# Side chain by side chain: a minibinder for a DUF1579 protein

The target is a DUF1579 domain-containing protein, or possibly one domain of it: MGDFDFYVGTWNVVNRRLRERLTGSDEWEEFPGVSVAHGFFGGGGNFDEITFPTKGFSGATLRIFDPSTEQWSIYWMNSGRGELEQPPMVGRFVDGVGRFYADDKHEGRPVRCRFIWSEITATTARWEQAFSVDGERTWETNWIMTSTRAAD

The starting design is an 81-residue minibinder: HEETLLEYLVRLLEKGEISEVTFFGILKALAKADPELKKIVEDFKKKMKKKGKSSKSGSYSRKELLKLVKSIKKLMKRRSQ

Predicted starting complex, target first:
Amino acid sequence: MGDFDFYVGTWNVVNRRLRERLTGSDEWEEFPGVSVAHGFFGGGGNFDEITFPTKGFSGATLRIFDPSTEQWSIYWMNSGRGELEQPPMVGRFVDGVGRFYADDKHEGRPVRCRFIWSEITATTARWEQAFSVDGERTWETNWIMTSTRAAD
Amino acid sequence: HEETLLEYLVRLLEKGEISEVTFFGILKALAKADPELKKIVEDFKKKMKKKGKSSKSGSYSRKELLKLVKSIKKLMKRRSQ
Repeated sequence: MGDFDFYVGTWNVVNRRLRERLTGSDEWEEFPGVSVAHGFFGGGGNFDEITFPTKGFSGATLRIFDPSTEQWSIYWMNSGRGELEQPPMVGRFVDGVGRFYADDKHEGRPVRCRFIWSEITATTARWEQAFSVDGERTWETNWIMTSTRAAD
Repeated sequence: HEETLLEYLVRLLEKGEISEVTFFGILKALAKADPELKKIVEDFKKKMKKKGKSSKSGSYSRKELLKLVKSIKKLMKRRSQ
């Protein structure tokens, strides 16, 4: 527990997101984000709100540590829906790299979804999302957030 | 006493450090498992609807939000005894 304590604070985020997922396309878009994250439960809880000013929406992420499994559950909420999505992404950090997984769907197609948190320092962090349609043999990365801690 | 998620959300709302959409989204999830909290939220939304307010996030005044917070705090205080 305490694995997300690094993220508490305000972050300027450069988003790179694949325009079409699972089509073989390599067309990416780039857009800014601002994330504000908070800790609670003495490091066993974390949440953030990220705003994407050029996209006209925001999201929230709730992260809860389960001491019995030693894993985090990560829940996403899009501002347009107003509900935490289920099921959560589940995983843990190993040697400073966090990997989290869930089953999901993309346009009705079953996918395995993976988050990776990596490249974590006092002032930087990287997050990526990828889909697999072949039982985790290959992954298509479709969203990358490169985050830099904002000046006070 | 370890601060609960509900207590923490209330504190952030009072400080202006959480958006209404995020606050109500998480509050809705908590209310599914908490009938007393659910009633507080439903009563608040009914009262706002009678005033012609949308249930859409970002439509409530600070004064209205603080009244909701007061009701939630009253519930939390009863439970901490």

The site is a largely hydrophobic patch of β-sheet built from the target's Phe40, Phe47, Ala60, Leu62 and Met77, with polar His38 and Glu49 alongside. Loops flank it, one carrying Phe41 and another running from Ser79 to Leu84. The binder covers the site with its first two helices and the loop between them. All structures here are computed, and every statement about binding comes from a prediction rather than a measurement.

Each variant is made from the running best, initially the starting design, and compared with it.

## The first helix and the aromatic patch

The first variant combines L5S, Y8R, L12D and A29V. On the binder's first helix, Leu5 rests against the target's Phe40, Phe41 and Leu62. Tyr8 and Leu12 both cover the target's His38 and Phe47, and Tyr8 also hydrogen-bonds to the backbone of Gly39. Ala29, on the second helix, only grazes the target's Leu84.

Predicted affinity decreases, and the variant cannot be placed reliably on the target. Putting polar and charged groups over a greasy surface is a plausible cause, though no single change can be blamed.

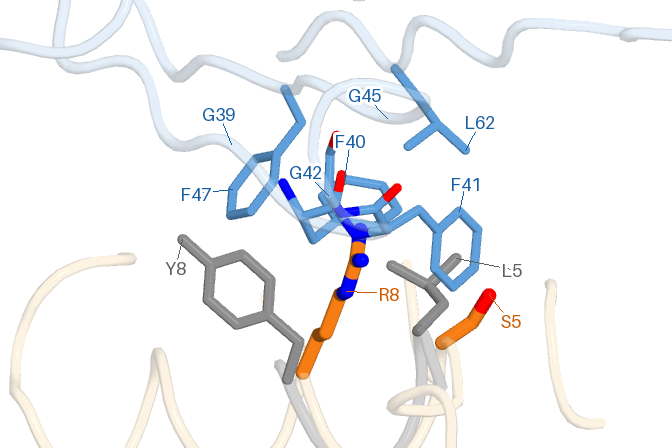
Y8R and L5S laid onto the earlier design's pose, with old side chains in gray, new ones in orange, and target residues including Phe40, Phe41, Phe47 and Leu62 in blue. Only one of the repeated predictions is pictured each time, with dashes for its possible hydrogen bonds; the discussion ignores those that don't recur across predictions.

## The middle of the second helix

G25Q adds a side chain where the binder's Gly25 lightly brushes the target's Met77 and Gly82. This variant is expected to be a weaker binder, and its position on the target is uncertain. Glycine may be what lets the helix approach so closely.

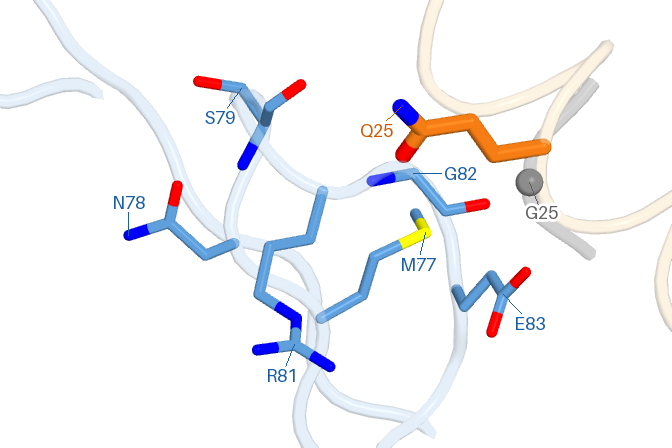
G25Q laid onto the earlier design's pose, near the target's Met77, Ser79, Gly82 and Glu83.

Next door, I26F replaces a binder isoleucine that has no consistent contact with the target. Predicted affinity increases, and the variant becomes the running best. Phe26 reaches the target's Phe47, Ala60, Leu62 and Leu84, so the ring appears to fill a hydrophobic hollow that isoleucine leaves open.

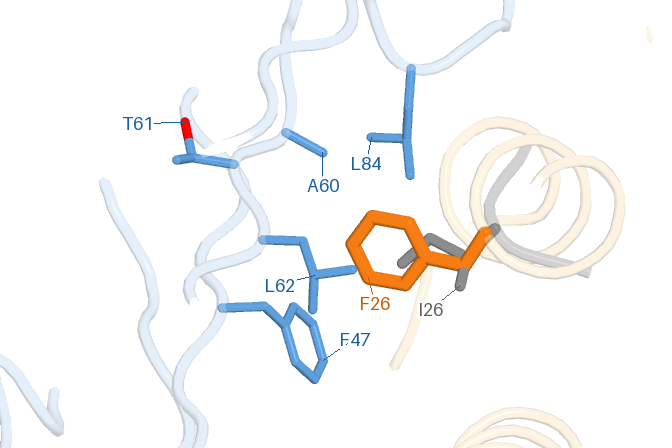
I26F among the target's Phe47, Ala60, Leu62 and Leu84.

With Phe26 in place, G25F puts another ring at the binder's Gly25, beside the target's Met77 and Gly82. Predicted affinity decreases sharply, and no dependable bound arrangement emerges. Since polar glutamine and nonpolar phenylalanine both lose to glycine, lack of room is the likeliest explanation.

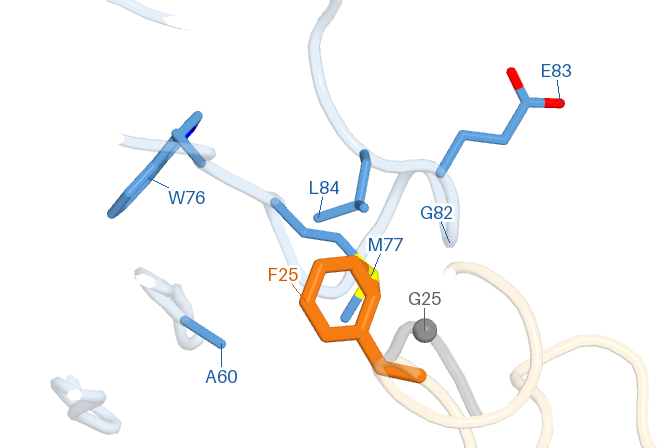
G25F with the target's Ala60, Trp76, Met77, Gly82 and Leu84.

## The N-terminal segment and the connecting loop

T4I alters the binder's Thr4, which sits just before the first helix and skims the target's Phe41. The result is expected to be a weaker binder. Its placement is too uncertain for contacts to explain why.

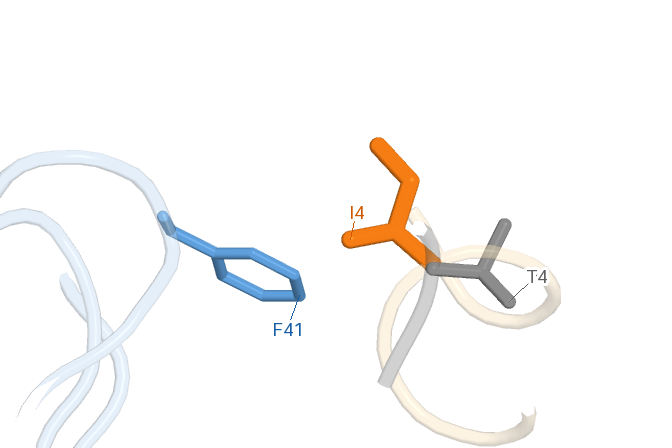
T4I laid onto the earlier design's pose, beside the target's Phe41.

Another variant combines Y8R, I18Y, S19Y and V21N. The binder's Tyr8 lies against the target's Phe40 and Phe47. In the connecting loop, Ile18 also touches Phe47, while Ser19 hydrogen-bonds to the target's Glu49 through both backbone and side chain. Val21, early in the second helix, meets the target's Ser79.

Predicted affinity decreases by a wide margin, and the complex cannot be modelled with confidence. The changes may disrupt both the covering of Phe47 and the bonds to Glu49, but their effects cannot be separated.

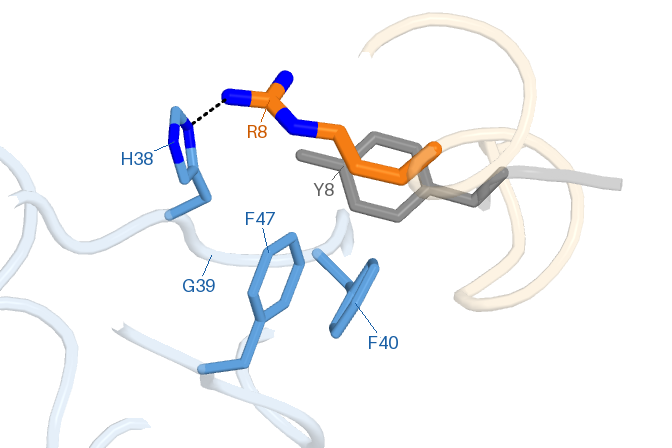
Y8R with the target's His38, Gly39, Phe40 and Phe47.

## In and around the hydrophobic face

L27V shortens a leucine on the binder's second helix that makes no regular contact with the target. Predicted affinity increases greatly, and the change joins I26F in the running best.

Val27 stays clear of the target too. Its neighbour Lys28 gains a hydrogen bond to the backbone of the target's Gly82 and stops packing against Glu83, while the binder's Tyr8 loses touch with Phe47. Valine may let the helices settle differently, but these contacts do not clearly explain so large a gain.

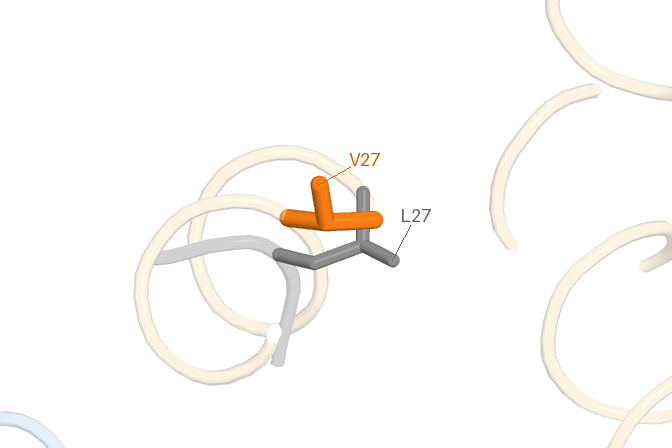
L27V, with no target residue close enough to be drawn.

L5Y enlarges the binder's Leu5, which at this point leans on the target's Phe40 and Phe41. The variant is expected to be a much weaker binder. Tyr5 keeps both partners and also reaches Leu62, so lost contacts are not the explanation. Its rigid ring or its hydroxyl may fit poorly in this nonpolar space.

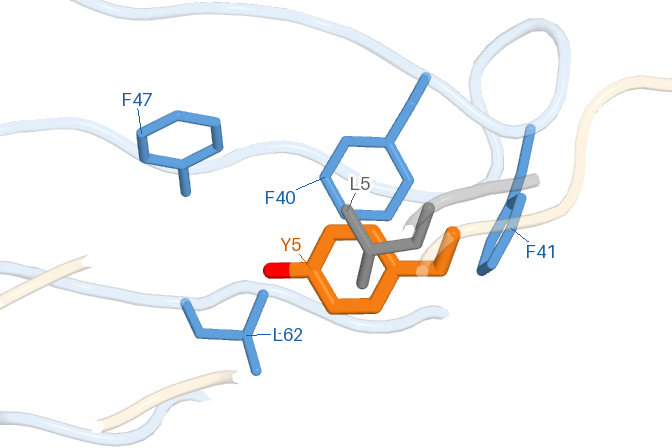
L5Y among the target's Phe40, Phe41, Phe47 and Leu62.

The changes Y8L, A33S, K47E and S61P come together. The binder's Tyr8 currently touches the target's His38 and Phe40 and hydrogen-bonds to that histidine. The binder's Ala33 in the second helix, Lys47 in the third and Ser61 in a loop have no lasting target contacts.

A large increase in predicted affinity makes this the running best, with all four changes carried forward. Leu8 sits against the target's Phe40 and Phe47, while the other new residues stay off the interface. The binder's N-terminus also engages: Glu2 meets the target's Gly42, Glu3 forms a backbone-to-backbone hydrogen bond with Phe41, and Thr4 rests on that same residue. Leucine may seat the first helix better, but the other changes could share the credit.

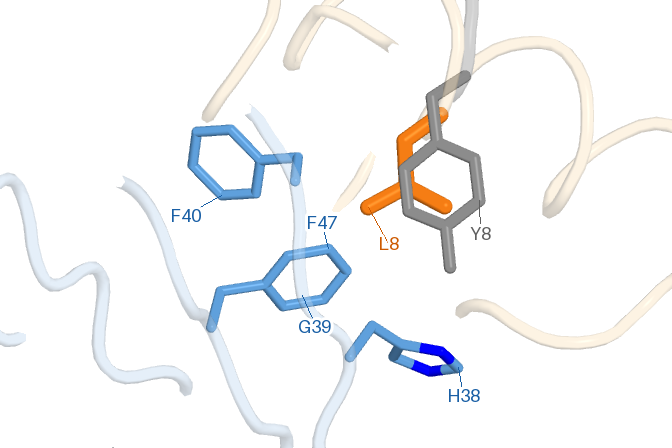
Y8L with the target's His38, Gly39, Phe40 and Phe47.

## An outlying loop and the Glu49 edge

K53S removes a positive charge from a binder loop, where Lys53 does not engage the target. Predicted affinity is essentially unchanged, and the running best keeps lysine. Ser53 finds no partner either, which probably explains the indifference.

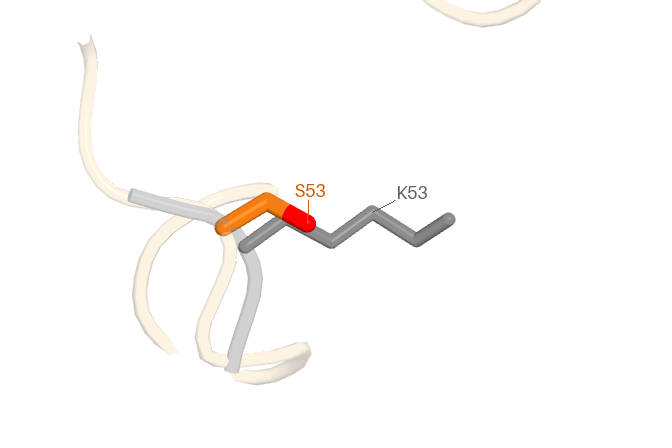
K53S, with no target residue near enough to appear.

T22Y changes a second-helix threonine that hydrogen-bonds to the target's Glu49 and nestles against Ala60 and Met77. Predicted affinity decreases.

Tyr22 reaches farther, forming hydrogen bonds with the target's Ser58, Gly59 and Ser79. However, the bond to Glu49 disappears, and the binder's Leu5, Leu8 and Leu9 all lose contact with the target's Phe47. The bulky ring seems to gain local interactions at the cost of the fit elsewhere.

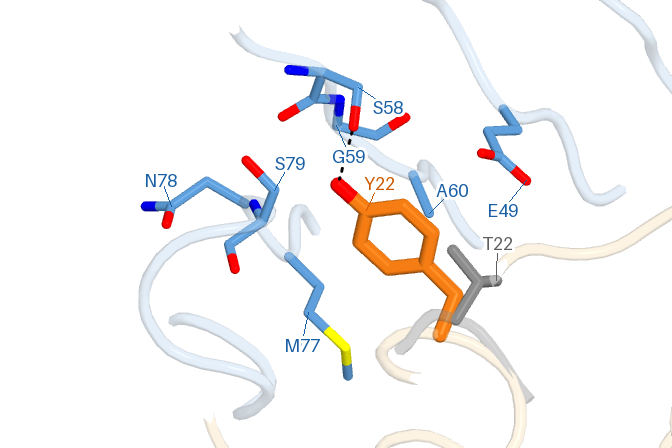
T22Y with the target's Glu49, Ser58, Gly59, Ala60, Met77 and Ser79.

## Around the target's Phe40 and Phe41

L8G strips away the binder side chain that covers the target's Phe40 and Phe47. A much weaker binder is expected. Gly8 has no stable contact, and the binder's Glu2 leaves the target's Gly42. Lost hydrophobic contact and glycine's tendency to loosen helices probably both contribute. This supports the value of Leu8, without showing that Y8L alone produces the earlier gain.

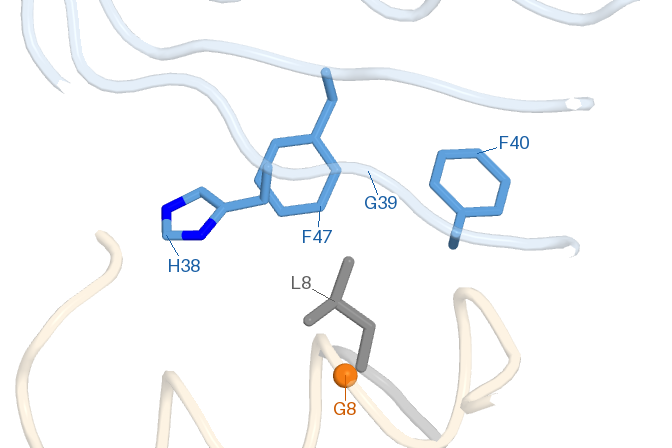
L8G opposite the target's His38, Gly39, Phe40 and Phe47.

T4I comes up again, now with the binder's Thr4 lying against the target's Phe41. Predicted affinity decreases steeply. Ile4 still touches Phe41, but the binder's Leu5 loses the target's Leu62. Threonine often caps the start of a helix with its hydroxyl, which isoleucine cannot do. Losing such a cap would fit both T4I results, though that remains an inference.

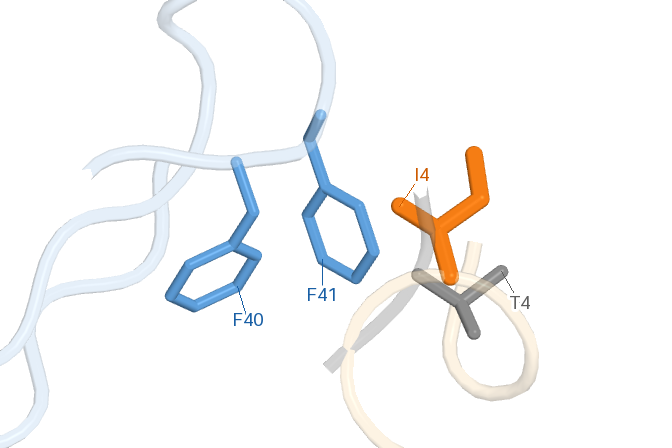
T4I beside the target's Phe40 and Phe41.

## The Gly80 rim and the surface around Leu62

S57N alters a binder loop residue that touches the target's Gly80. Predicted affinity holds about level, so the running best retains serine. Asn57 makes the same contact, suggesting that either small polar side chain suits this rim.

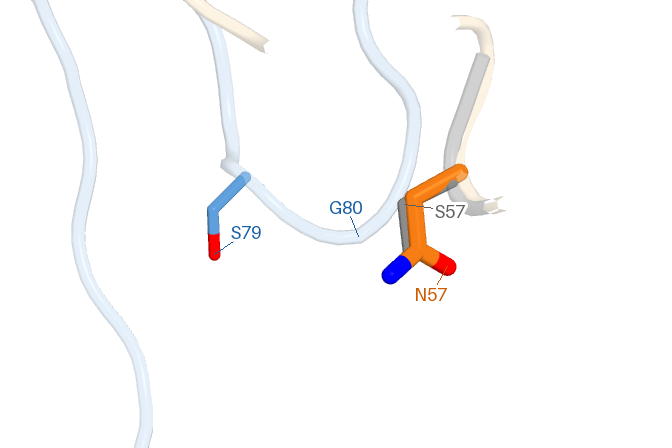
S57N near the target's Ser79 and Gly80.

F26Y adds a hydroxyl to the binder ring lodged among the target's Phe47, Ala60, Leu62, Met77 and Leu84. The decrease in predicted affinity is large.

Tyr26 keeps those neighbours except Leu84. Elsewhere on the binder, Thr22 loses the target's Ala60, Lys28 loses its salt bridge with Glu83, and Ser57 parts from Gly80. The hollow probably offers the hydroxyl neither room nor a hydrogen-bond partner, forcing the binder to shift.

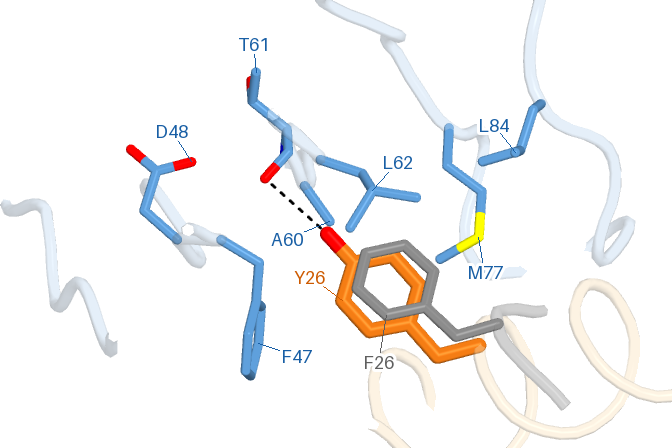
F26Y among the target's Phe47, Ala60, Leu62, Met77 and Leu84.

L5N puts a polar amide where the binder's Leu5 meets the target's Phe40, Phe47 and Leu62. This variant is expected to be a far weaker binder.

Asn5 touches the target's Phe40 and Phe41 and hydrogen-bonds to the Phe41 backbone, but no longer reaches Phe47 or Leu62. The contacts gained earlier by the binder's Glu2, Glu3 and Thr4 also vanish. Together with L5Y, and consistent with the variant containing L5S, this suggests that the position needs a medium-sized nonpolar side chain.

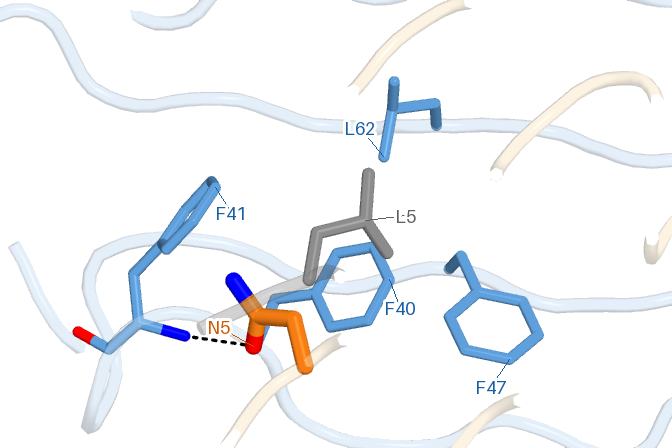
L5N with the target's Phe40, Phe41, Phe47 and Leu62.

## The whole interface

The best design overall carries Y8L, I26F, L27V, A33S, K47E and S61P, and is expected to be a much stronger binder than the starting design.

Its sequence is: HEETLLELLVRLLEKGEISEVTFFGFVKALAKSDPELKKIVEDFKKEMKKKGKSSKSGSYPRKELLKLVKSIKKLMKRRSQ

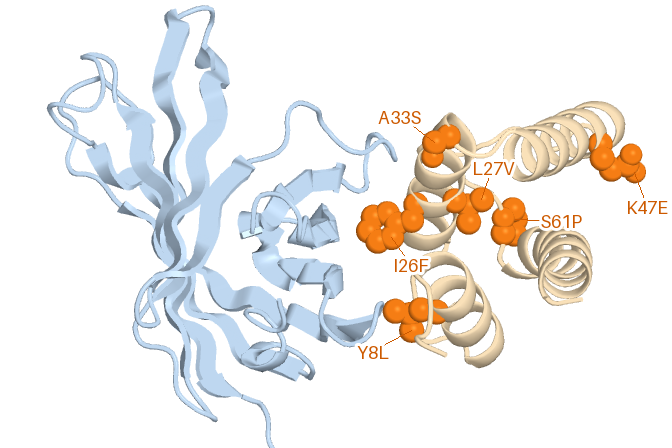
The final complex, with the target in pale blue, the binder in pale orange, and side chains that differ from the start as orange spheres.

The predictions favor a closely fitted hydrophobic face centred on the target's Phe47. The binder's Leu5, Leu8, Leu9, Leu12 and Ile18 supply aliphatic side chains around it, and Phe26 places a plain aromatic ring in the hollow by Ala60, Leu62 and Leu84.

Around that face, they favor well-placed polar groups. The binder's Ser19 and Thr22 offer small hydroxyl side chains to the target's Glu49, and Lys28 bonds to the target's Gly82 and Glu83. The binder's N-terminus, with threonine at position 4, lies along the target's Phe41. Valine is preferred to leucine at binder position 27, even without a direct contact, while the changes tried at loop positions 53 and 57 make little difference.

The predictions argue against replacing the binder's Gly25 with anything bulky, putting tyrosine at positions 5, 22 or 26, making position 5 polar, removing the side chain at position 8, or using isoleucine at position 4. In these models, extra contacts at one residue are worth less than keeping the whole hydrophobic face seated.